Researcher: The target is an ApaG domain-containing protein from Moritella: MVSVADSFTLIIDTEYVEEVSVPAQHRYFFTYTITLTNPLSQSVNLSSIQLLLTDSDGTVSELNNPFQDNDYLISSQQDFCYSNDIITHSPLSIVQGKIELQLNASELVVITVEPFRLVTPNLLH

The starting minibinder is: NEEELAYAKYLAKQLQFLYGILRDNPGMSEEEFEEIFAQIKEVRKELRKYYNPYKKELAKYWWSQ

Predicted starting complex, target first:
Amino acid sequence: MVSVADSFTLIIDTEYVEEVSVPAQHRYFFTYTITLTNPLSQSVNLSSIQLLLTDSDGTVSELNNPFQDNDYLISSQQDFCYSNDIITHSPLSIVQGKIELQLNASELVVITVEPFRLVTPNLLH
Amino acid sequence: NEEELAYAKYLAKQLQFLYGILRDNPGMSEEEFEEIFAQIKEVRKELRKYYNPYKKELAKYWWSQ
């Protein structure tokens, strides 16, 4: 029942950074952290993180893939943390996408990044 | 190793400095903001090479507490 992809733990944390945001200029600064845990007894090669940002104004943009130059090897039972900054034009945006892992020369595993919100605290009330 | 960790700490402090520029200058032009944000992205790219091996020592320099 559980696929290899489902065995990986993916945790997403987001934070609105009020002190560097300028809402009057439609500039909302967020950080997000992706924590991926390799449950396998072997290393896996993290080859891409592909995310799309959908702003409330309907704008869709691709977020930078940090692995354009090289992959990252995640050792057995270790986690991998990736953090980045995003500037949005509205207080609510959605991020979604996928993470690609190479188990070996012929086996690719795709982990779905379920949609998550970038939202200011004001809107959470 | 000690040299790598020292470099990683230097990068983390540079990142904090750049965030401080944004925090302290909310009236900066869009062009100035994009320039600082581009520098932040470059520092993050370089720091990423060292973050996972040294994340315990580097955790205190991150926005998320």

Where do they meet?

Modeller: The binder lies across target strands and neighbouring loops. Its Y19, F33 and F37 cover a patch formed by target F29, D85 and I87, and its R44 makes a salt bridge with D85. Further along, binder R48, Y51 and N52 follow the target strand around C81 and Y82. All structures and rankings here are predictions, untested by experiment.

Researcher: With the start as our reference, what do binder edits Y19R, R48K, N52G and P53I do?

Modeller: The design ranks far lower, with no reliable placement. Y19 had hydrogen-bonded to target D85, and loop residue N52 to the backbone of target C81. Glycine has no side chain to offer that strand, but any of the edits could contribute.

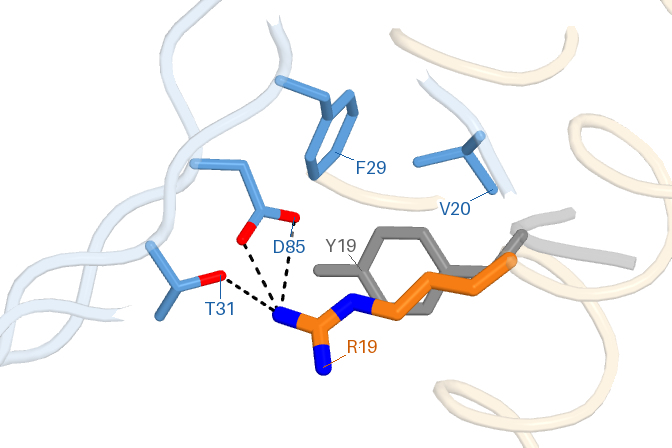
Y19R beside target F29 and D85, with the old side chain gray, the new one orange and target residues blue. Only one of the repeated predictions is pictured each time, with dashes for its possible hydrogen bonds; the description keeps to bonds found in a majority of the models.

Researcher: And F33Q with R48F, both in helix 2?

Modeller: That ranks lower, and its docking is uncertain. F33 rested against target R27 and I87, and R48 against target P66 and Y82. Glutamine offers less nonpolar surface, while phenylalanine removes a polar tip; either might matter.

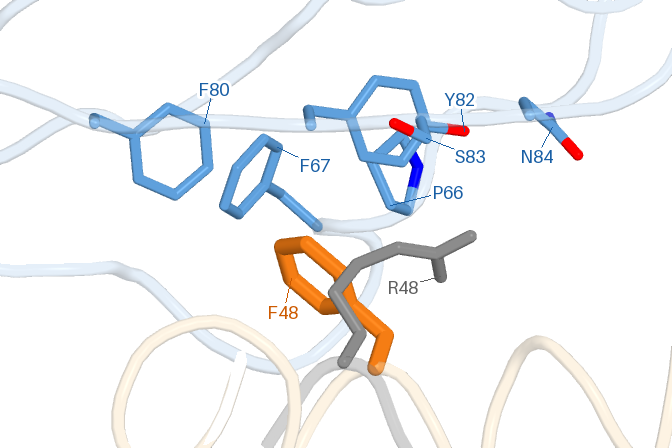
R48F near target P66 and Y82.

Researcher: What about R23M and F37L?

Modeller: Far lower, with no dependable new contacts. R23 in helix 1 lay against target E19, and F37 in helix 2 spanned target F29, D85 and I87. Losing a charge beside the glutamate, or a broad ring over that patch, could be responsible.

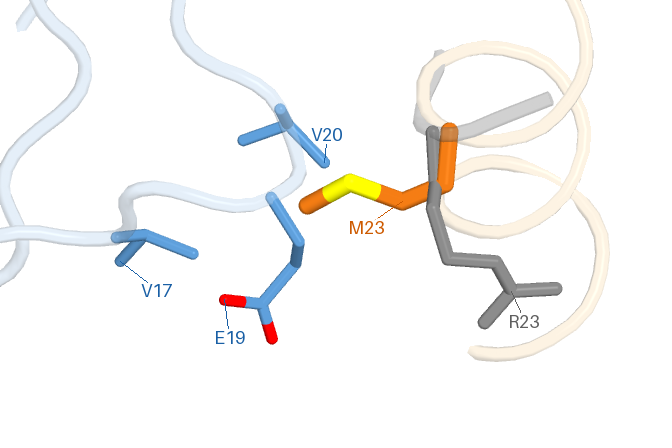
R23M overlaid on the earlier pose, near target E19 and V20.

Researcher: R23K, F33D, R44S and W63K?

Modeller: This ranks far lower too, and its position is unresolved. Serine cannot reproduce R44's salt bridge to target D85, and aspartate would put charge where F33 covered target I87. Binder W63 had no stable contact to lose.

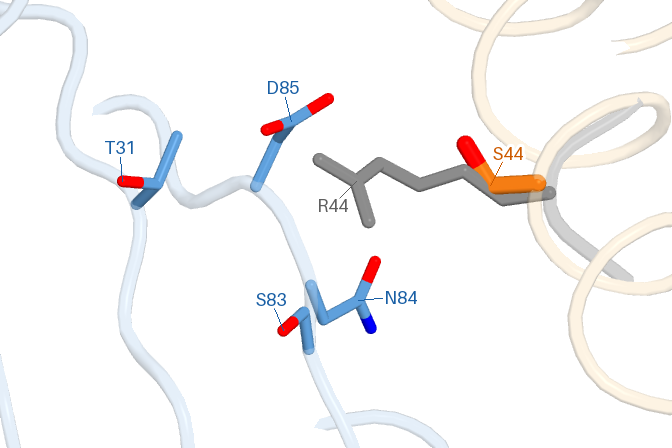
R44S overlaid on the earlier pose, beside target S83, N84 and D85.

Researcher: How do R23Q and N52M fare?

Modeller: They rank far lower, without a trustworthy complex. N52 sat against target Y72 and F80 while bonding to the C81 backbone. Methionine is a poor substitute for that polar link, although R23Q also removes a charge.

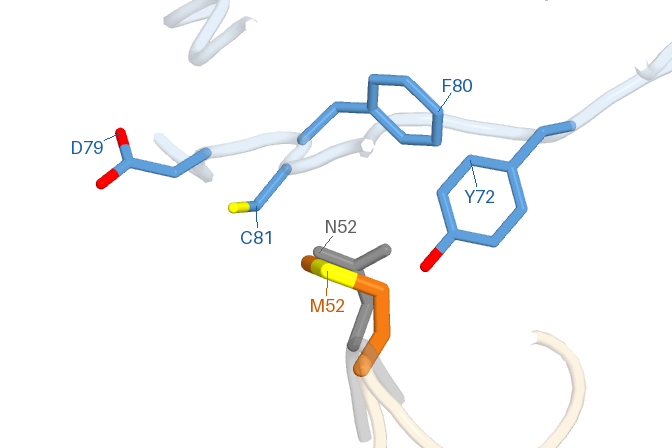
N52M among target Y72, F80 and C81.

Researcher: What about R48Q with W63I?

Modeller: The design ranks far higher and becomes the reference. Q48 gives up target P66, keeps Y82 and gains a hydrogen bond to the C81 backbone, a natural partner for an amide. Near the binder's end, I63 reaches nonpolar target V17, V20 and F29, where tryptophan had no lasting contact. Either gain may outweigh the loss of binder K55's salt bridge to target D79.

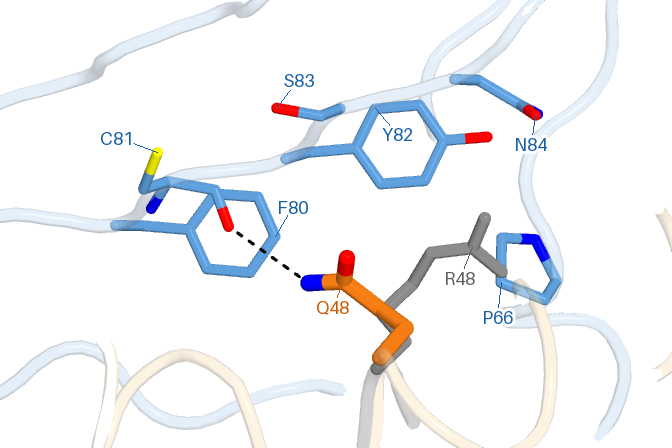
R48Q beside target P66, C81 and Y82.

Researcher: And P26I with K45V?

Modeller: That ranks lower. Loop position 26 only grazes the target around V22 with either residue, and position 45 in helix 2 makes no consistent contact. Binder N52 loses its packing against target C81, but the contacts offer little explanation.

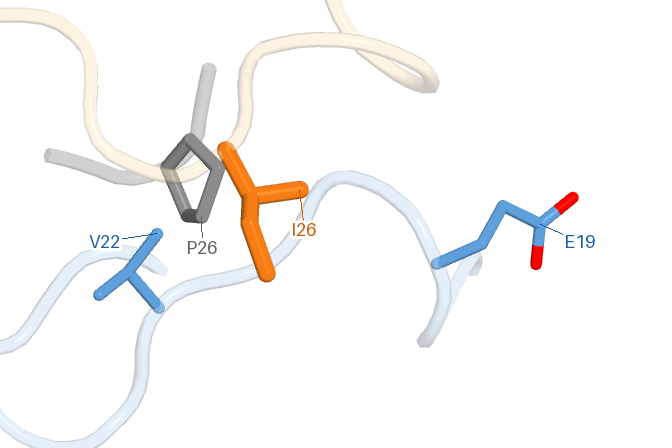
P26I near target E19 and V22.

Researcher: Suppose the edits are K45M and Q48M.

Modeller: The pair ranks lower. M45 stays uninvolved, and M48 touches target Y82 but loses the bond to C81. That suggests packing alone serves less well here, even though binder K55 gains a bond to the backbone of target D79.

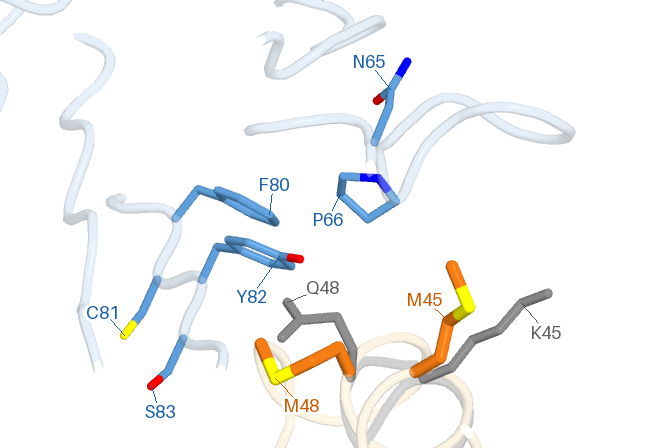
Q48M and K45M with target P66, C81 and Y82.

Researcher: What happens with Q48N and N52S?

Modeller: This ranks higher and is the new reference. The shorter N48 stays against target Y82 and shifts its backbone bond from C81 to S83. S52 packs less widely but preserves the bond to target C81, so each now has its own partner along the strand, which may help. Elsewhere, binder Y19, I40 and Y51 gain packing, while R44 loses packing and its bond to target S83.

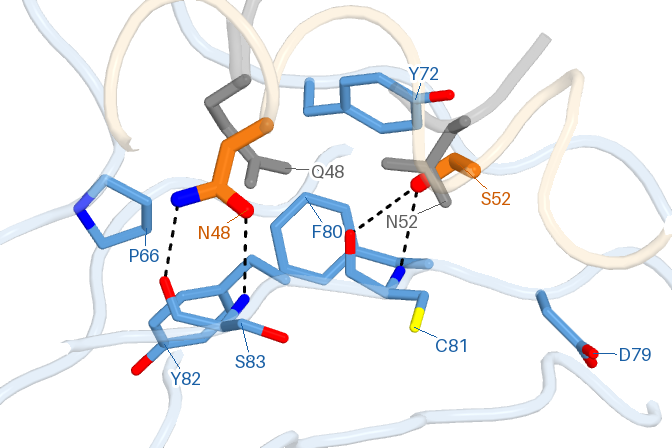
N52S and Q48N along target C81, Y82 and S83.

Researcher: And F17Y, I36V, Y51L and S64A together?

Modeller: They rank higher, and all carry forward into the reference. Helical positions 17 and 36 have no persistent target contact before or after. Loop residue L51 covers target C81 and Y82 as tyrosine did, and A64 loses serine's hydrogen bond to target E15. These contacts don't explain the gain.

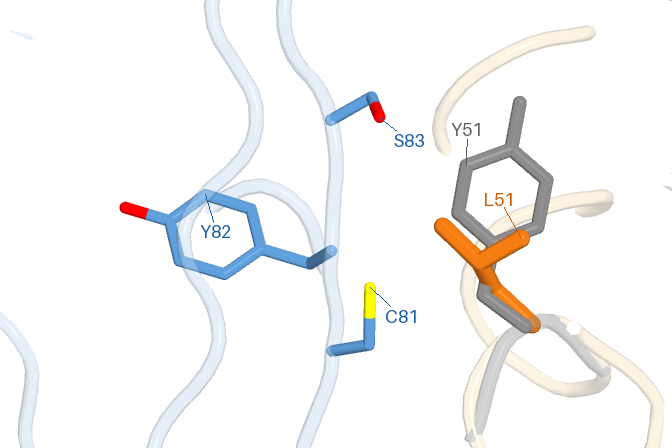
Y51L against target C81 and Y82.

Researcher: What of Y19R, R44N, N48S and S52D?

Modeller: The design ranks far lower and cannot be placed reliably. All these positions had polar links to target C81, S83 or D85. Asparagine cannot keep the D85 salt bridge, and aspartate cannot donate a hydrogen bond as S52 could, so several losses may combine.

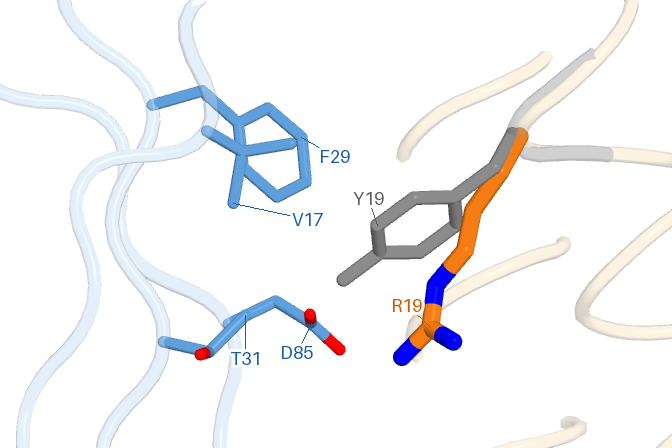
Y19R overlaid on the earlier pose, near target V17, F29 and D85.

Researcher: N48K and S52V?

Modeller: Far lower, with the docking unsettled. Both edited residues had bonded to the target backbone, at S83 and C81 respectively. Lysine is longer and charged, and valine lacks a hydroxyl, so those links plausibly suffer.

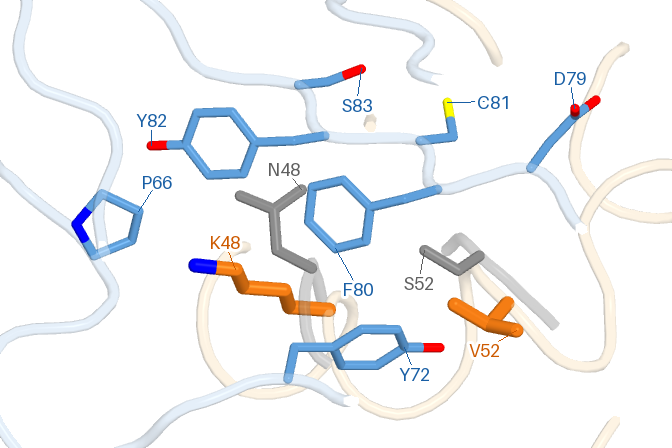
N48K and S52V beside target C81, Y82 and S83.

Researcher: How about Y19L, F37R, N48R and I63W?

Modeller: It ranks far lower, leaving no credible arrangement. The edits remove both rings lying on target F29, replace the amide bonded to target S83, and restore bulk where I63 met target V17. Their effects cannot be separated.

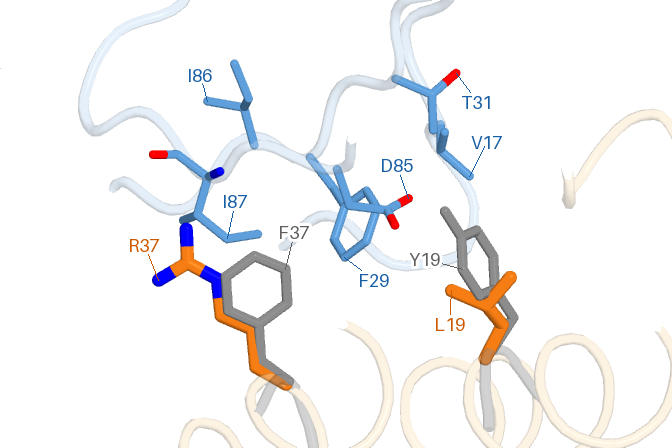
Y19L and F37R overlaid on the earlier pose, near target F29, D85 and I87.

Researcher: And E32D with P53K?

Modeller: It ranks about level, so the reference stays. Position 32 in helix 2 remains off the interface, and loop residue P53 only brushed target Y72. Losing that, and a contact between binder K45 and target F67, appears to cost little.

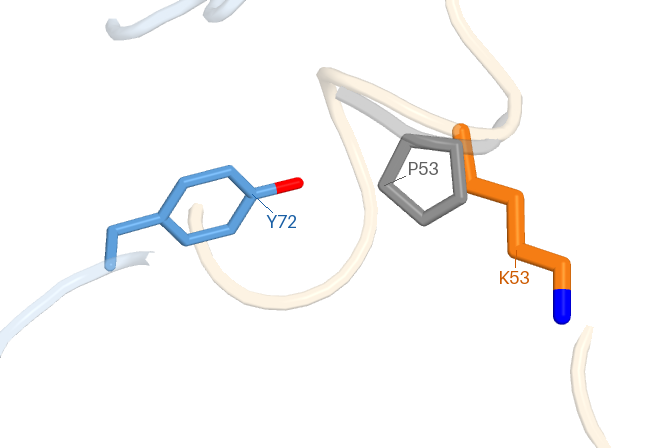
P53K near target Y72.

Researcher: What do N48I and S52A do?

Modeller: They rank far lower, with no dependable geometry. Neither new side chain can hydrogen-bond to target S83 or C81. Since the sizes change little, lost polarity is a likely cause, though neither edit is isolated.

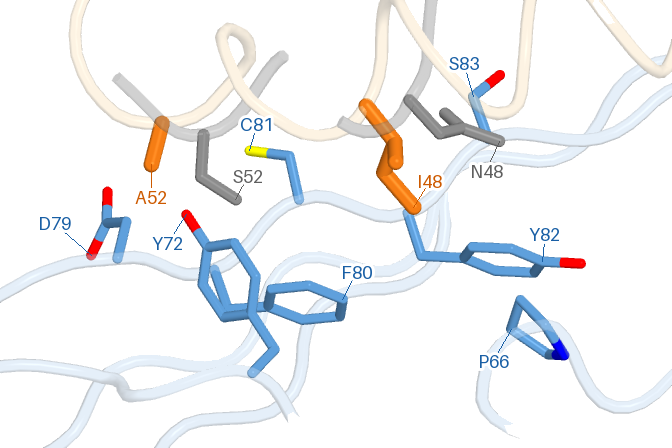
N48I and S52A along target C81, Y82 and S83.

Researcher: And Y19R with P53K?

Modeller: The ranking is essentially unchanged, and the reference stands. R19 keeps target V17 but loses F29 and the bond to D85, while K53 makes no stable contact and binder S52 picks up target F80. Tyrosine therefore seems dispensable here, and the earlier drops involving Y19R may owe more to its companion edits.

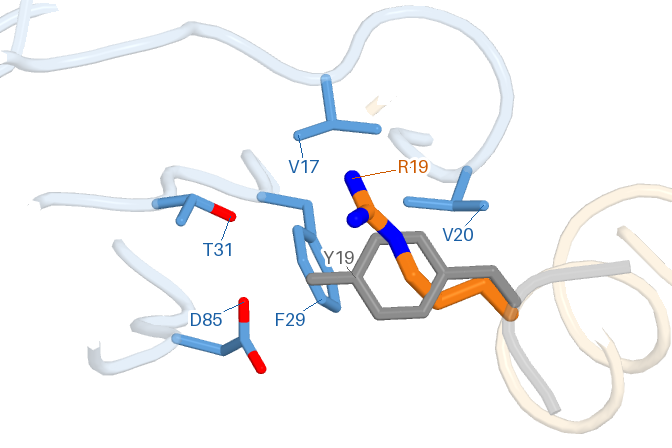
Y19R with target V17, F29 and D85.

Researcher: Which design is best overall?

Modeller: The one carrying F17Y, I36V, R48N, Y51L, N52S, W63I and S64A. It ranks far higher than the start, with a confidently predicted interface: NEEELAYAKYLAKQLQYLYGILRDNPGMSEEEFEEVFAQIKEVRKELNKYLSPYKKELAKYWIAQ

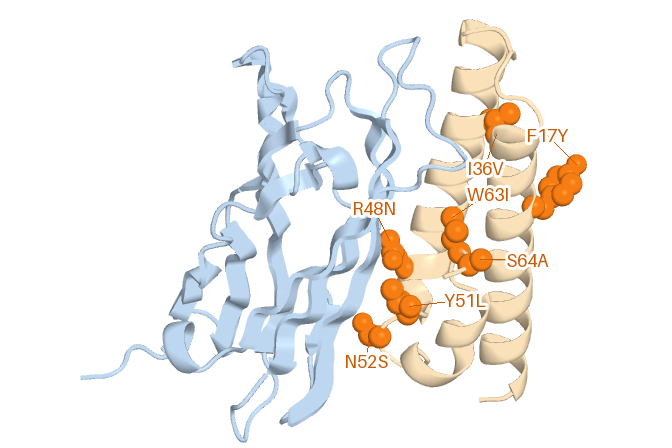
The final complex, with the target pale blue, the binder pale orange and side chains differing from the start as orange spheres.

Researcher: So what does this target want from a binder?

Modeller: The predictions favor neutral polar side chains that bond to the target backbone at C81 and S83: an amide at binder position 48 and serine or asparagine at 52, with N48 and S52 the best pairing seen. Designs putting charged or nonpolar replacements there rank lower.

They also favor keeping aromatic F33 and F37 over the target's F29 and I87 patch, R44 paired with target D85, and R23 beside target E19, although these were only changed alongside other edits. Nonpolar L51 suits target C81 and Y82, and I63 suits target V17. Binder positions 19, 32 and 53 tolerate some change. Avoid stripping the aromatic cover from helix 2, removing its salt bridge, or trading the backbone hydrogen bonds for packing alone.